Target, a Halobacterial output domain-containing protein: MAPSTPRDSDTSPDLLVDIVETLETHGLPSDSYQLHDAVDVEALERLLVSSAGDVEVRFTVEGIQLVVTQDGVDVLLDEPAGSPDH

Starting minibinder, 87 residues: PPPPGIVIRIRQYPEENLIYIFIFTKKLSPRVVYELQYGKLSMNEFKRKAREYGPKLIIEIRDTAPLSEKEIRDFAEAQARQLLASQ

The predicted pose of the binder on its target:
Amino acid sequence: MAPSTPRDSDTSPDLLVDIVETLETHGLPSDSYQLHDAVDVEALERLLVSSAGDVEVRFTVEGIQLVVTQDGVDVLLDEPAGSPDH
Amino acid sequence: PPPPGIVIRIRQYPEENLIYIFIFTKKLSPRVVYELQYGKLSMNEFKRKAREYGPKLIIEIRDTAPLSEKEIRDFAEAQARQLLASQ
Repeated sequence: MAPSTPRDSDTSPDLLVDIVETLETHGLPSDSYQLHDAVDVEALERLLVSSAGDVEVRFTVEGIQLVVTQDGVDVLLDEPAGSPDH
Repeated sequence: PPPPGIVIRIRQYPEENLIYIFIFTKKLSPRVVYELQYGKLSMNEFKRKAREYGPKLIIEIRDTAPLSEKEIRDFAEAQARQLLASQ
């Protein structure tokens, strides 16, 4: 049964969840950082909804670079080779 | 105006459809502020030089053609406000 009416929300309230799950998949558990120190997710949603094009927003959380678009959240495939040698 | 120790710099490269937002939580000298705002730096030179001054947040927005200047500024201010609230 297909829904008859699209929701008005273009970005789900799950953008925050998508970011957290993506970071956890890449080894950064949610209790090791404060996402609100890296990005205001509500403002990010507003920016993405207001755009008519394929806007990408990129930012870094604890050395992991994220790419966020209207389609979802991914990690840039660059190696973390920008990290210090130690 | 932002509280002491917070500096926001937005650098736009419209021909490349890129915007960089840098937020600093430390005091920058007026010379550094001027260079980051008005310096004749290529995109890569700007990124490298701005990172040397230790920004707290770096946000890159690509494919910015549909975004107005107001939308970009509002986004940058929201990021700074959240940083301040989180301490």

The target's site combines a helix-and-loop stretch, His36 to Ser51, with a strand, Val55 to Phe59. The binder faces it with its third strand and third helix. Residues below are the binder's unless assigned to the target. Every structure and binding outcome here is computed, not measured. Each mutant is compared with the parent sequence, meaning the best design so far.

## Mutant 1: F75V

Problem: Does F75V retain less predicted affinity than the parent sequence?

Solution: Yes, it retains less. In the third helix, Phe75 rests against target Ala43, Leu44 and Leu47. The mutant cannot be placed reliably, perhaps because valine is too short to span this hydrophobic patch.

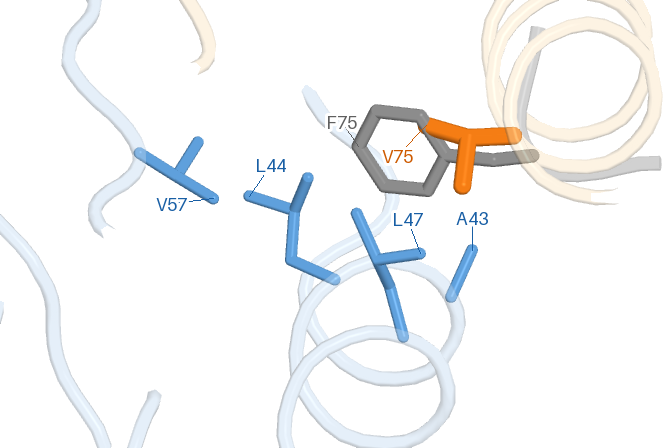
F75V, with the old side chain gray, the new one orange, and target Ala43, Leu44, Leu47 and Val57 blue. The close-ups each come from a single predicted structure, whose polar contacts are dashed; the text goes by what most predictions agree on, which may be fewer bonds.

## Mutant 2: L57R

Problem: Does L57R strengthen predicted binding?

Solution: Yes, it does, and it is carried forward. Leu57, in the third strand, touches only target Ala38. Arginine lies against target Ala38 and Val39 and hydrogen-bonds to the target backbone at His36, Asp37 and Ala38. Its long reach and multiple donors probably suit these carbonyls. Thr64 also gains hydrogen bonds to target Asp54, while Leu67 loses contact with target Ser51 and Val55.

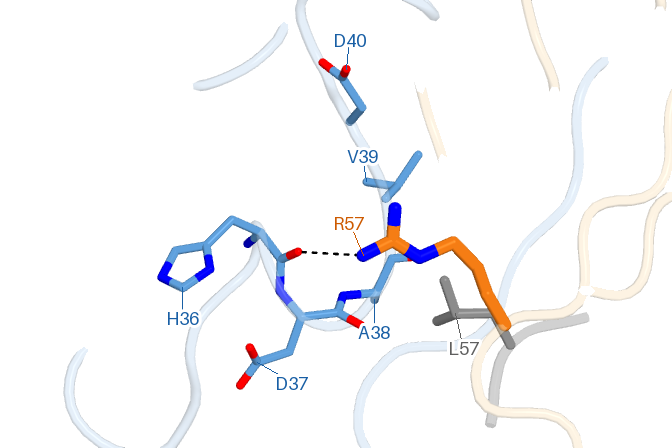
L57R beside target His36 through Asp40.

## Mutant 3: D63P

Problem: Does predicted binding get worse or better with D63P?

Solution: Better, so proline joins the parent sequence. Both residues only graze target Asp54 and Val55, but neighboring Thr64 now settles against target Asp54. Proline may stiffen the strand's end, or help by removing a negative charge near an acidic residue.

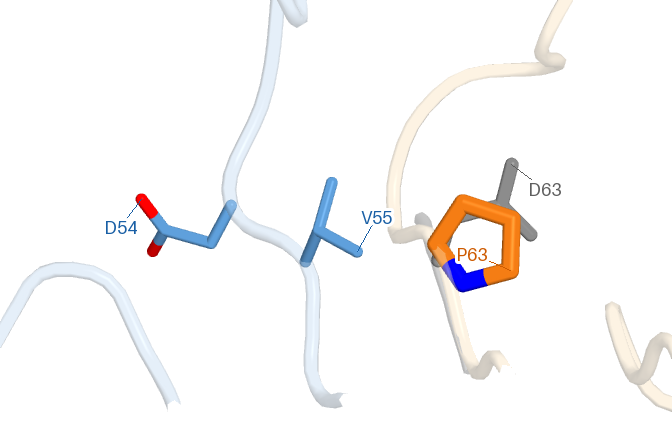
D63P near target Asp54 and Val55.

## Mutant 4: I61W

Problem: Quick check on I61W: gain, loss, or wash?

Solution: A large predicted loss. Ile61 sits against target Val57 where the strands meet. With tryptophan no dependable binding mode emerges, suggesting that the ring does not fit.

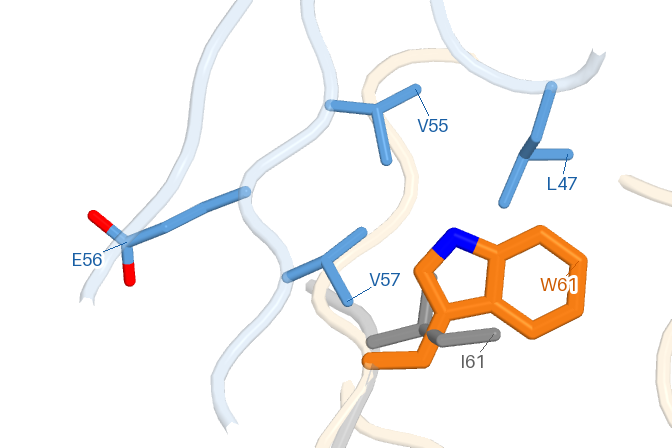
I61W overlaid on the parent pose, with target Leu47, Val55 and Val57.

## Mutant 5: L83R

Problem: Is L83R expected to hold less affinity than the parent sequence?

Solution: Yes, less. Late in the third helix, leucine brushes target Asp37, whereas arginine brushes target His36. Adjacent Gln82 loses its hydrogen bond to the backbone of target His36, which may explain the cost.

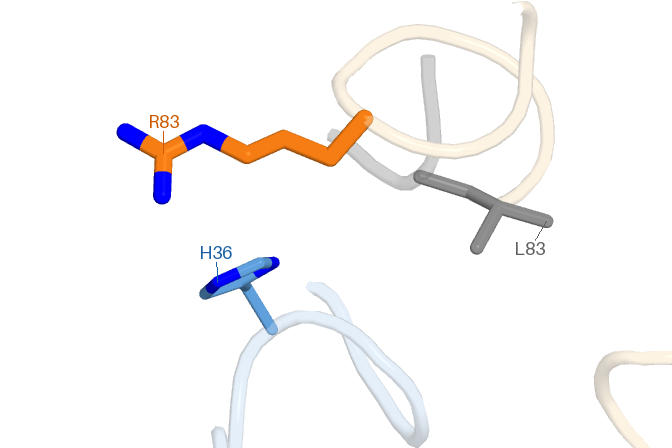
L83R near target His36, with the parent overlaid on the new pose.

## Mutant 6: R62L

Problem: Does R62L strengthen modelled binding?

Solution: No, it stays about the same. Leucine gives up arginine's salt bridge to target Glu56 but keeps the backbone hydrogen bond there and still touches target Arg58. Strand pairing seems to matter more here than charge.

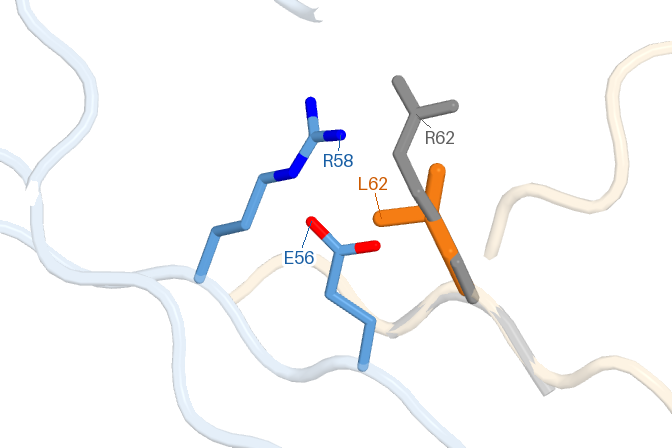
R62L opposite target Glu56 and Arg58.

## Mutant 7: L67W

Problem: Is binding predicted to get worse or better with L67W?

Solution: Much worse. The loop residue Leu67 contacts target Leu47; tryptophan keeps that contact and adds target Val55. The contacts do not explain the drop, though the bulk may strain the loop.

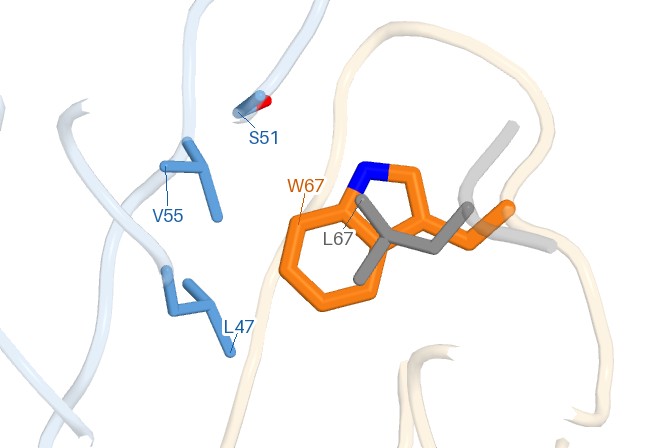
L67W with target Leu47, Ser51 and Val55.

## Mutant 8: R57M and F75I

Problem: R57M with F75I: gain, loss, or wash?

Solution: A predicted loss. Met57 touches target Val39 and Val57 but cannot supply arginine's hydrogen bonds. Ile75 keeps only target Leu47 of the hydrophobic patch. The binder shifts, with Glu60 pairing to target Glu56 instead of target Arg58. Either mutation could be responsible.

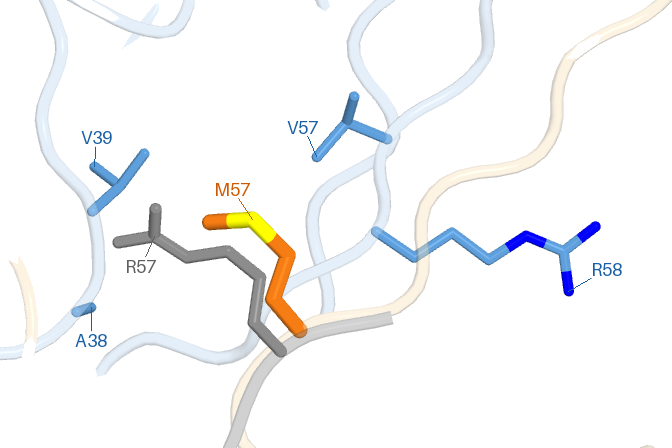
R57M near target Ala38, Val39 and Val57, with the parent overlaid on the new pose.

## Mutant 9: I61Y and Q79R

Problem: Does I61Y with Q79R retain less predicted affinity than the parent sequence?

Solution: Yes, far less, and the binder's placement becomes uncertain. In the parent, Ile61 meets target Val57, and Gln79 hydrogen-bonds from the helix to the backbone of target Asp40. Larger side chains could disrupt either contact.

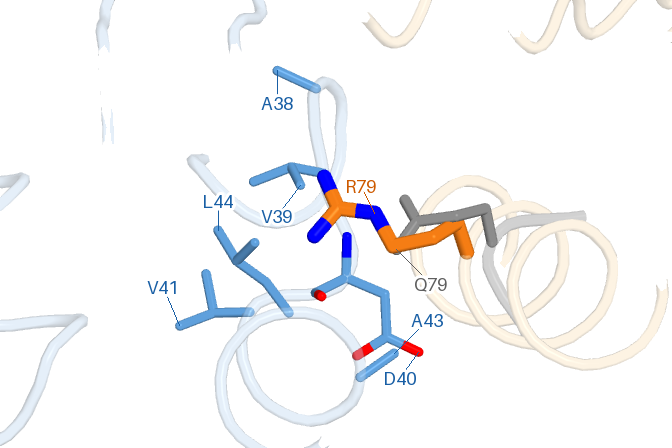
Q79R overlaid on the parent pose, with target Val39, Asp40 and Ala43.

## Mutant 10: L67S and Q82Y

Problem: Do L67S and Q82Y strengthen computed binding?

Solution: No, it gets much weaker, with no trustworthy pose. Serine removes the hydrophobic side chain that meets target Leu47, while tyrosine replaces the amide bonded to the backbone of target His36. Their effects cannot be separated.

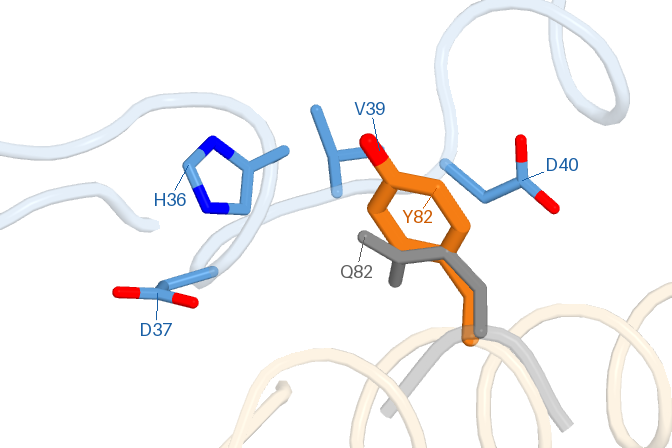
Q82Y beside target His36, Asp37, Val39 and Asp40.

## Mutant 11: M43P and E71Q

Problem: Does modelled binding get worse or better with M43P and E71Q?

Solution: Better, and both are carried forward. Position 43, in the binder's second helix, has no lasting target contact before or after. Glu71 hardly reaches target Ser50, whereas Gln71 hydrogen-bonds to its side chain and backbone. An amide can donate to a backbone carbonyl, as a carboxylate cannot, but this pair alone does not show which mutation helps.

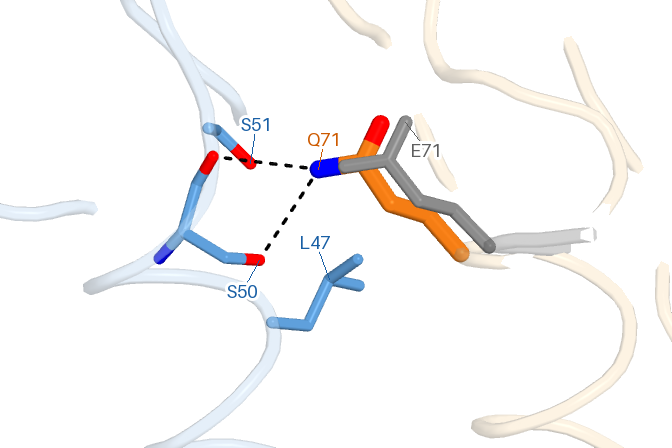
E71Q with target Leu47, Ser50 and Ser51.

## Mutant 12: R62K and A78N

Problem: Quick check on R62K with A78N: gain, loss, or wash?

Solution: A computed loss. Lys62 keeps the backbone bond to target Glu56 and stays near the like charge of target Arg58, but no longer rests on it. Glu60 loses its salt bridge to that arginine. In the helix, Asn78 presses on target Ala43, which alanine only skims. Neither mutation can be singled out.

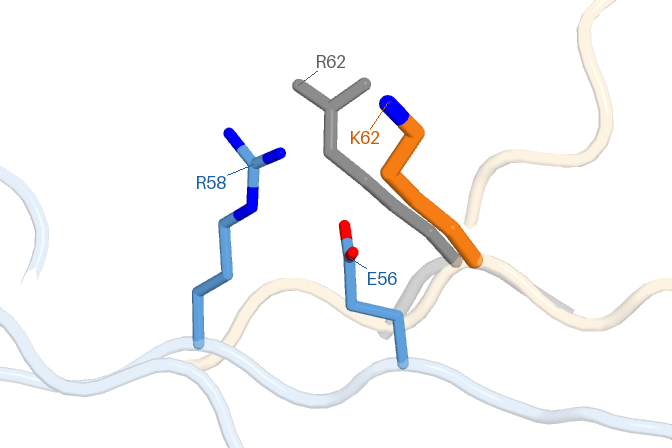
R62K opposite target Glu56 and Arg58.

## Mutant 13: Q71E

Problem: Does Q71E retain less modelled affinity than the parent sequence?

Solution: Yes, it retains less. Glutamate gives up the hydrogen bonds to target Ser50 and only grazes target Ser50 and Ser51. Because Pro43 remains, this isolates a benefit from Gln71.

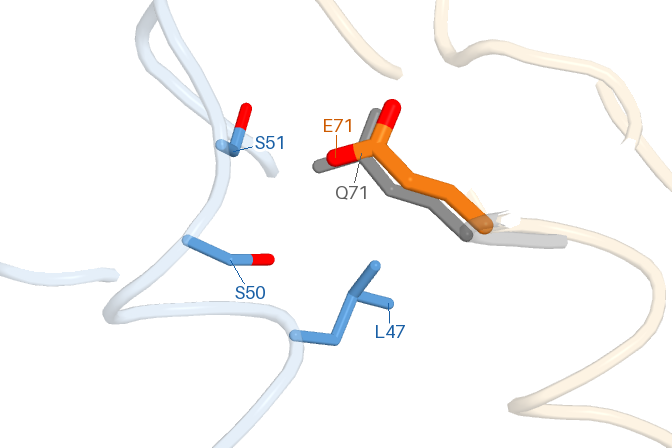
Q71E with target Leu47, Ser50 and Ser51.

## Mutant 14: F75M

Problem: Is F75M expected to strengthen binding?

Solution: No, it stays about level, and Phe75 remains. Methionine covers target Ala43 and Leu44 but leaves target Leu47, which Ile61 picks up. A long, flexible hydrophobic chain apparently substitutes for the ring where valine cannot.

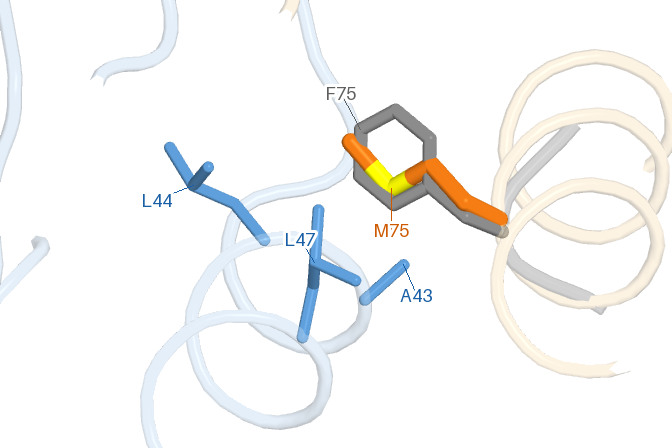
F75M against target Ala43, Leu44 and Leu47.

## Mutant 15: R57L

Problem: Does predicted binding get worse or better with R57L?

Solution: Worse. Leucine keeps only the contact with target Ala38. Gln79 and Gln82 gain contacts with target Val39, and Ser86 with target Asp37, but these apparently cannot replace arginine's bonds to the target backbone.

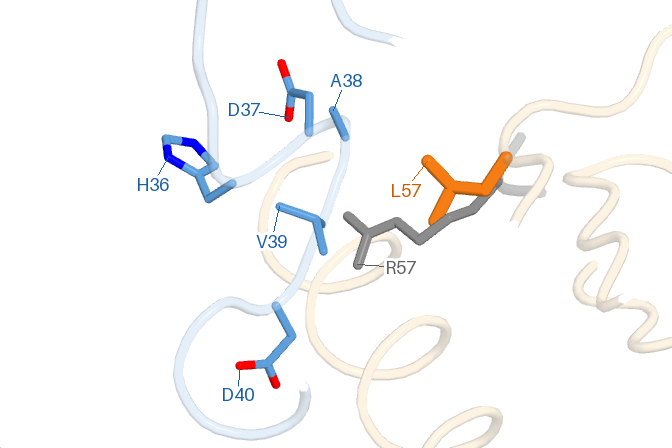
R57L beside target His36 through Asp40.

## Mutant 16: R62F

Problem: R62F: gain, loss, or wash?

Solution: A predicted wash, so Arg62 stays. Phenylalanine preserves the backbone bond to target Glu56 and leans on target Arg58. Glu60 loses its packing and salt bridge with that arginine, suggesting that neither is essential.

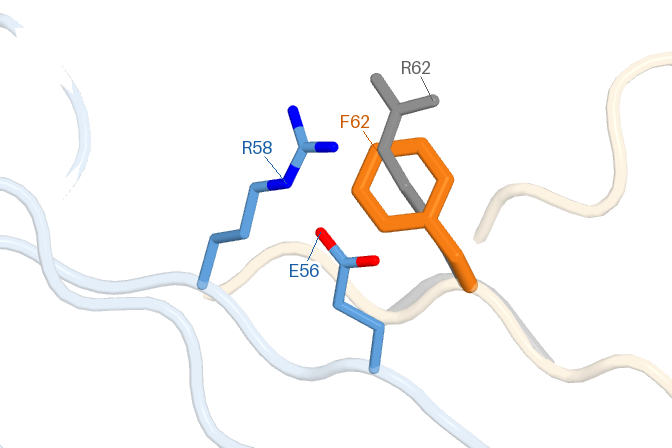
R62F opposite target Glu56 and Arg58.

## Mutant 17: R62A and Q79R

Problem: Does R62A with Q79R hold less computed affinity than the parent sequence?

Solution: Yes, far less, and no reliable complex emerges. Alanine may be too small to cover target Arg58 from position 62, and Arg79 may not fit where glutamine meets target Asp40. Q79R is suspect after mutant 9, but is not tested alone.

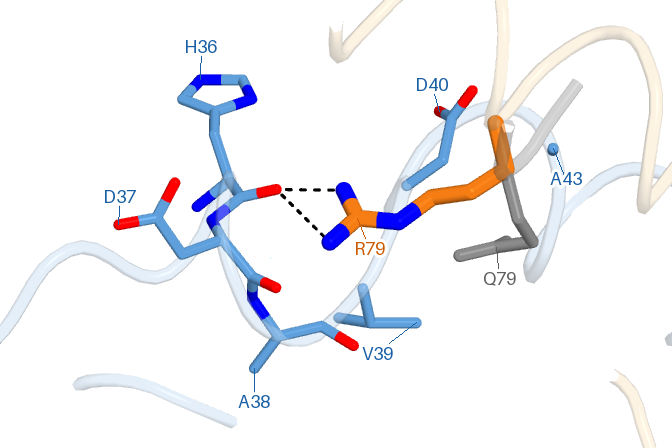
Q79R among target Ala38, Val39, Asp40 and Ala43.

## Mutant 18: I61N and Q79Y

Problem: Do I61N and Q79Y strengthen predicted binding?

Solution: No, it weakens greatly, and the pose is unresolved. Asparagine puts a polar group at the hydrophobic contact with target Val57, and tyrosine replaces the amide bonded to target Asp40. Either could be costly.

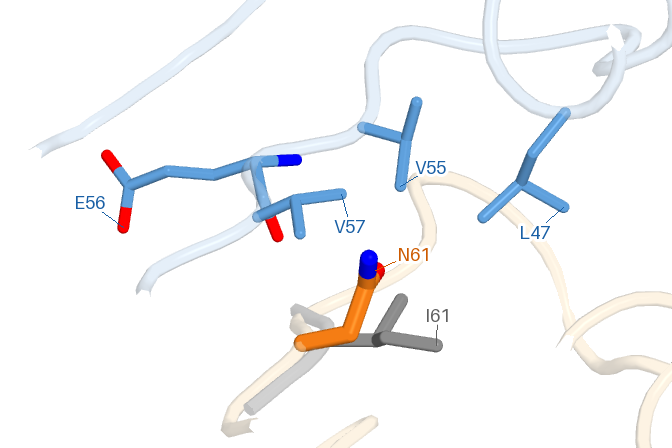
I61N overlaid on the parent pose, with target Leu47, Val55 and Val57.

## Mutant 19: E60D and Q82T

Problem: Is binding expected to get worse or better with E60D and Q82T?

Solution: Worse. Asp60 keeps the backbone pairing with target Arg58 but loses the salt bridge. Thr82 hydrogen-bonds to target Asp40 instead of target His36, and Arg57 loses its bond to target Ala38. Shorter reach at either position may be responsible.

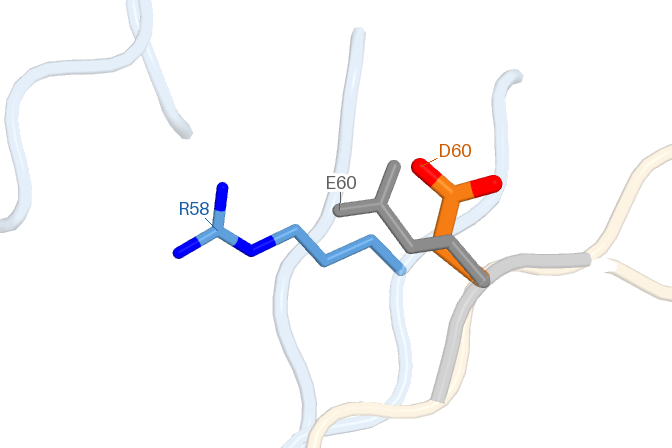
E60D beside target Arg58.

## The resulting design

The best design is mutant 11, which carries M43P, L57R, D63P and E71Q. It has a confidently modelled interface and is predicted to bind far better than the start.

Final sequence: PPPPGIVIRIRQYPEENLIYIFIFTKKLSPRVVYELQYGKLSPNEFKRKAREYGPKRIIEIRPTAPLSEKQIRDFAEAQARQLLASQ

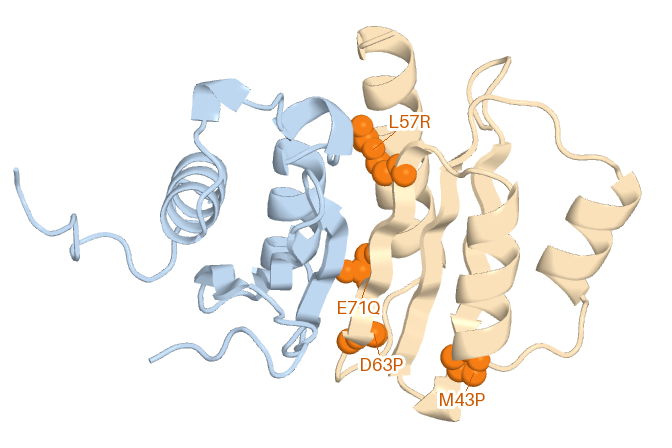
The final complex, with the target pale blue, the binder pale orange, and side chains that differ from the start as orange spheres.

The predictions favor a binder that pairs its backbone at positions 60, 62 and 64 with target Arg58, Glu56 and Asp54. Proline is preferred to aspartate at 63, while 62 accepts arginine, leucine or phenylalanine. Alongside, they favor well-sized hydrophobic residues: Ile61 on target Val57, Leu67 on target Leu47, and phenylalanine or methionine at 75 on target Ala43 and Leu44.

Around that center, they favor long hydrogen-bonding side chains that reach the target backbone: Arg57 for target His36 through Ala38, and Gln71 for target Ser50. Gln79 and Gln82 seem worth keeping for target Asp40 and His36, though that evidence comes from paired mutations. The predictions disfavor tryptophan at 61 or 67, valine at 75, leucine at 57, glutamate at 71 and arginine at 83.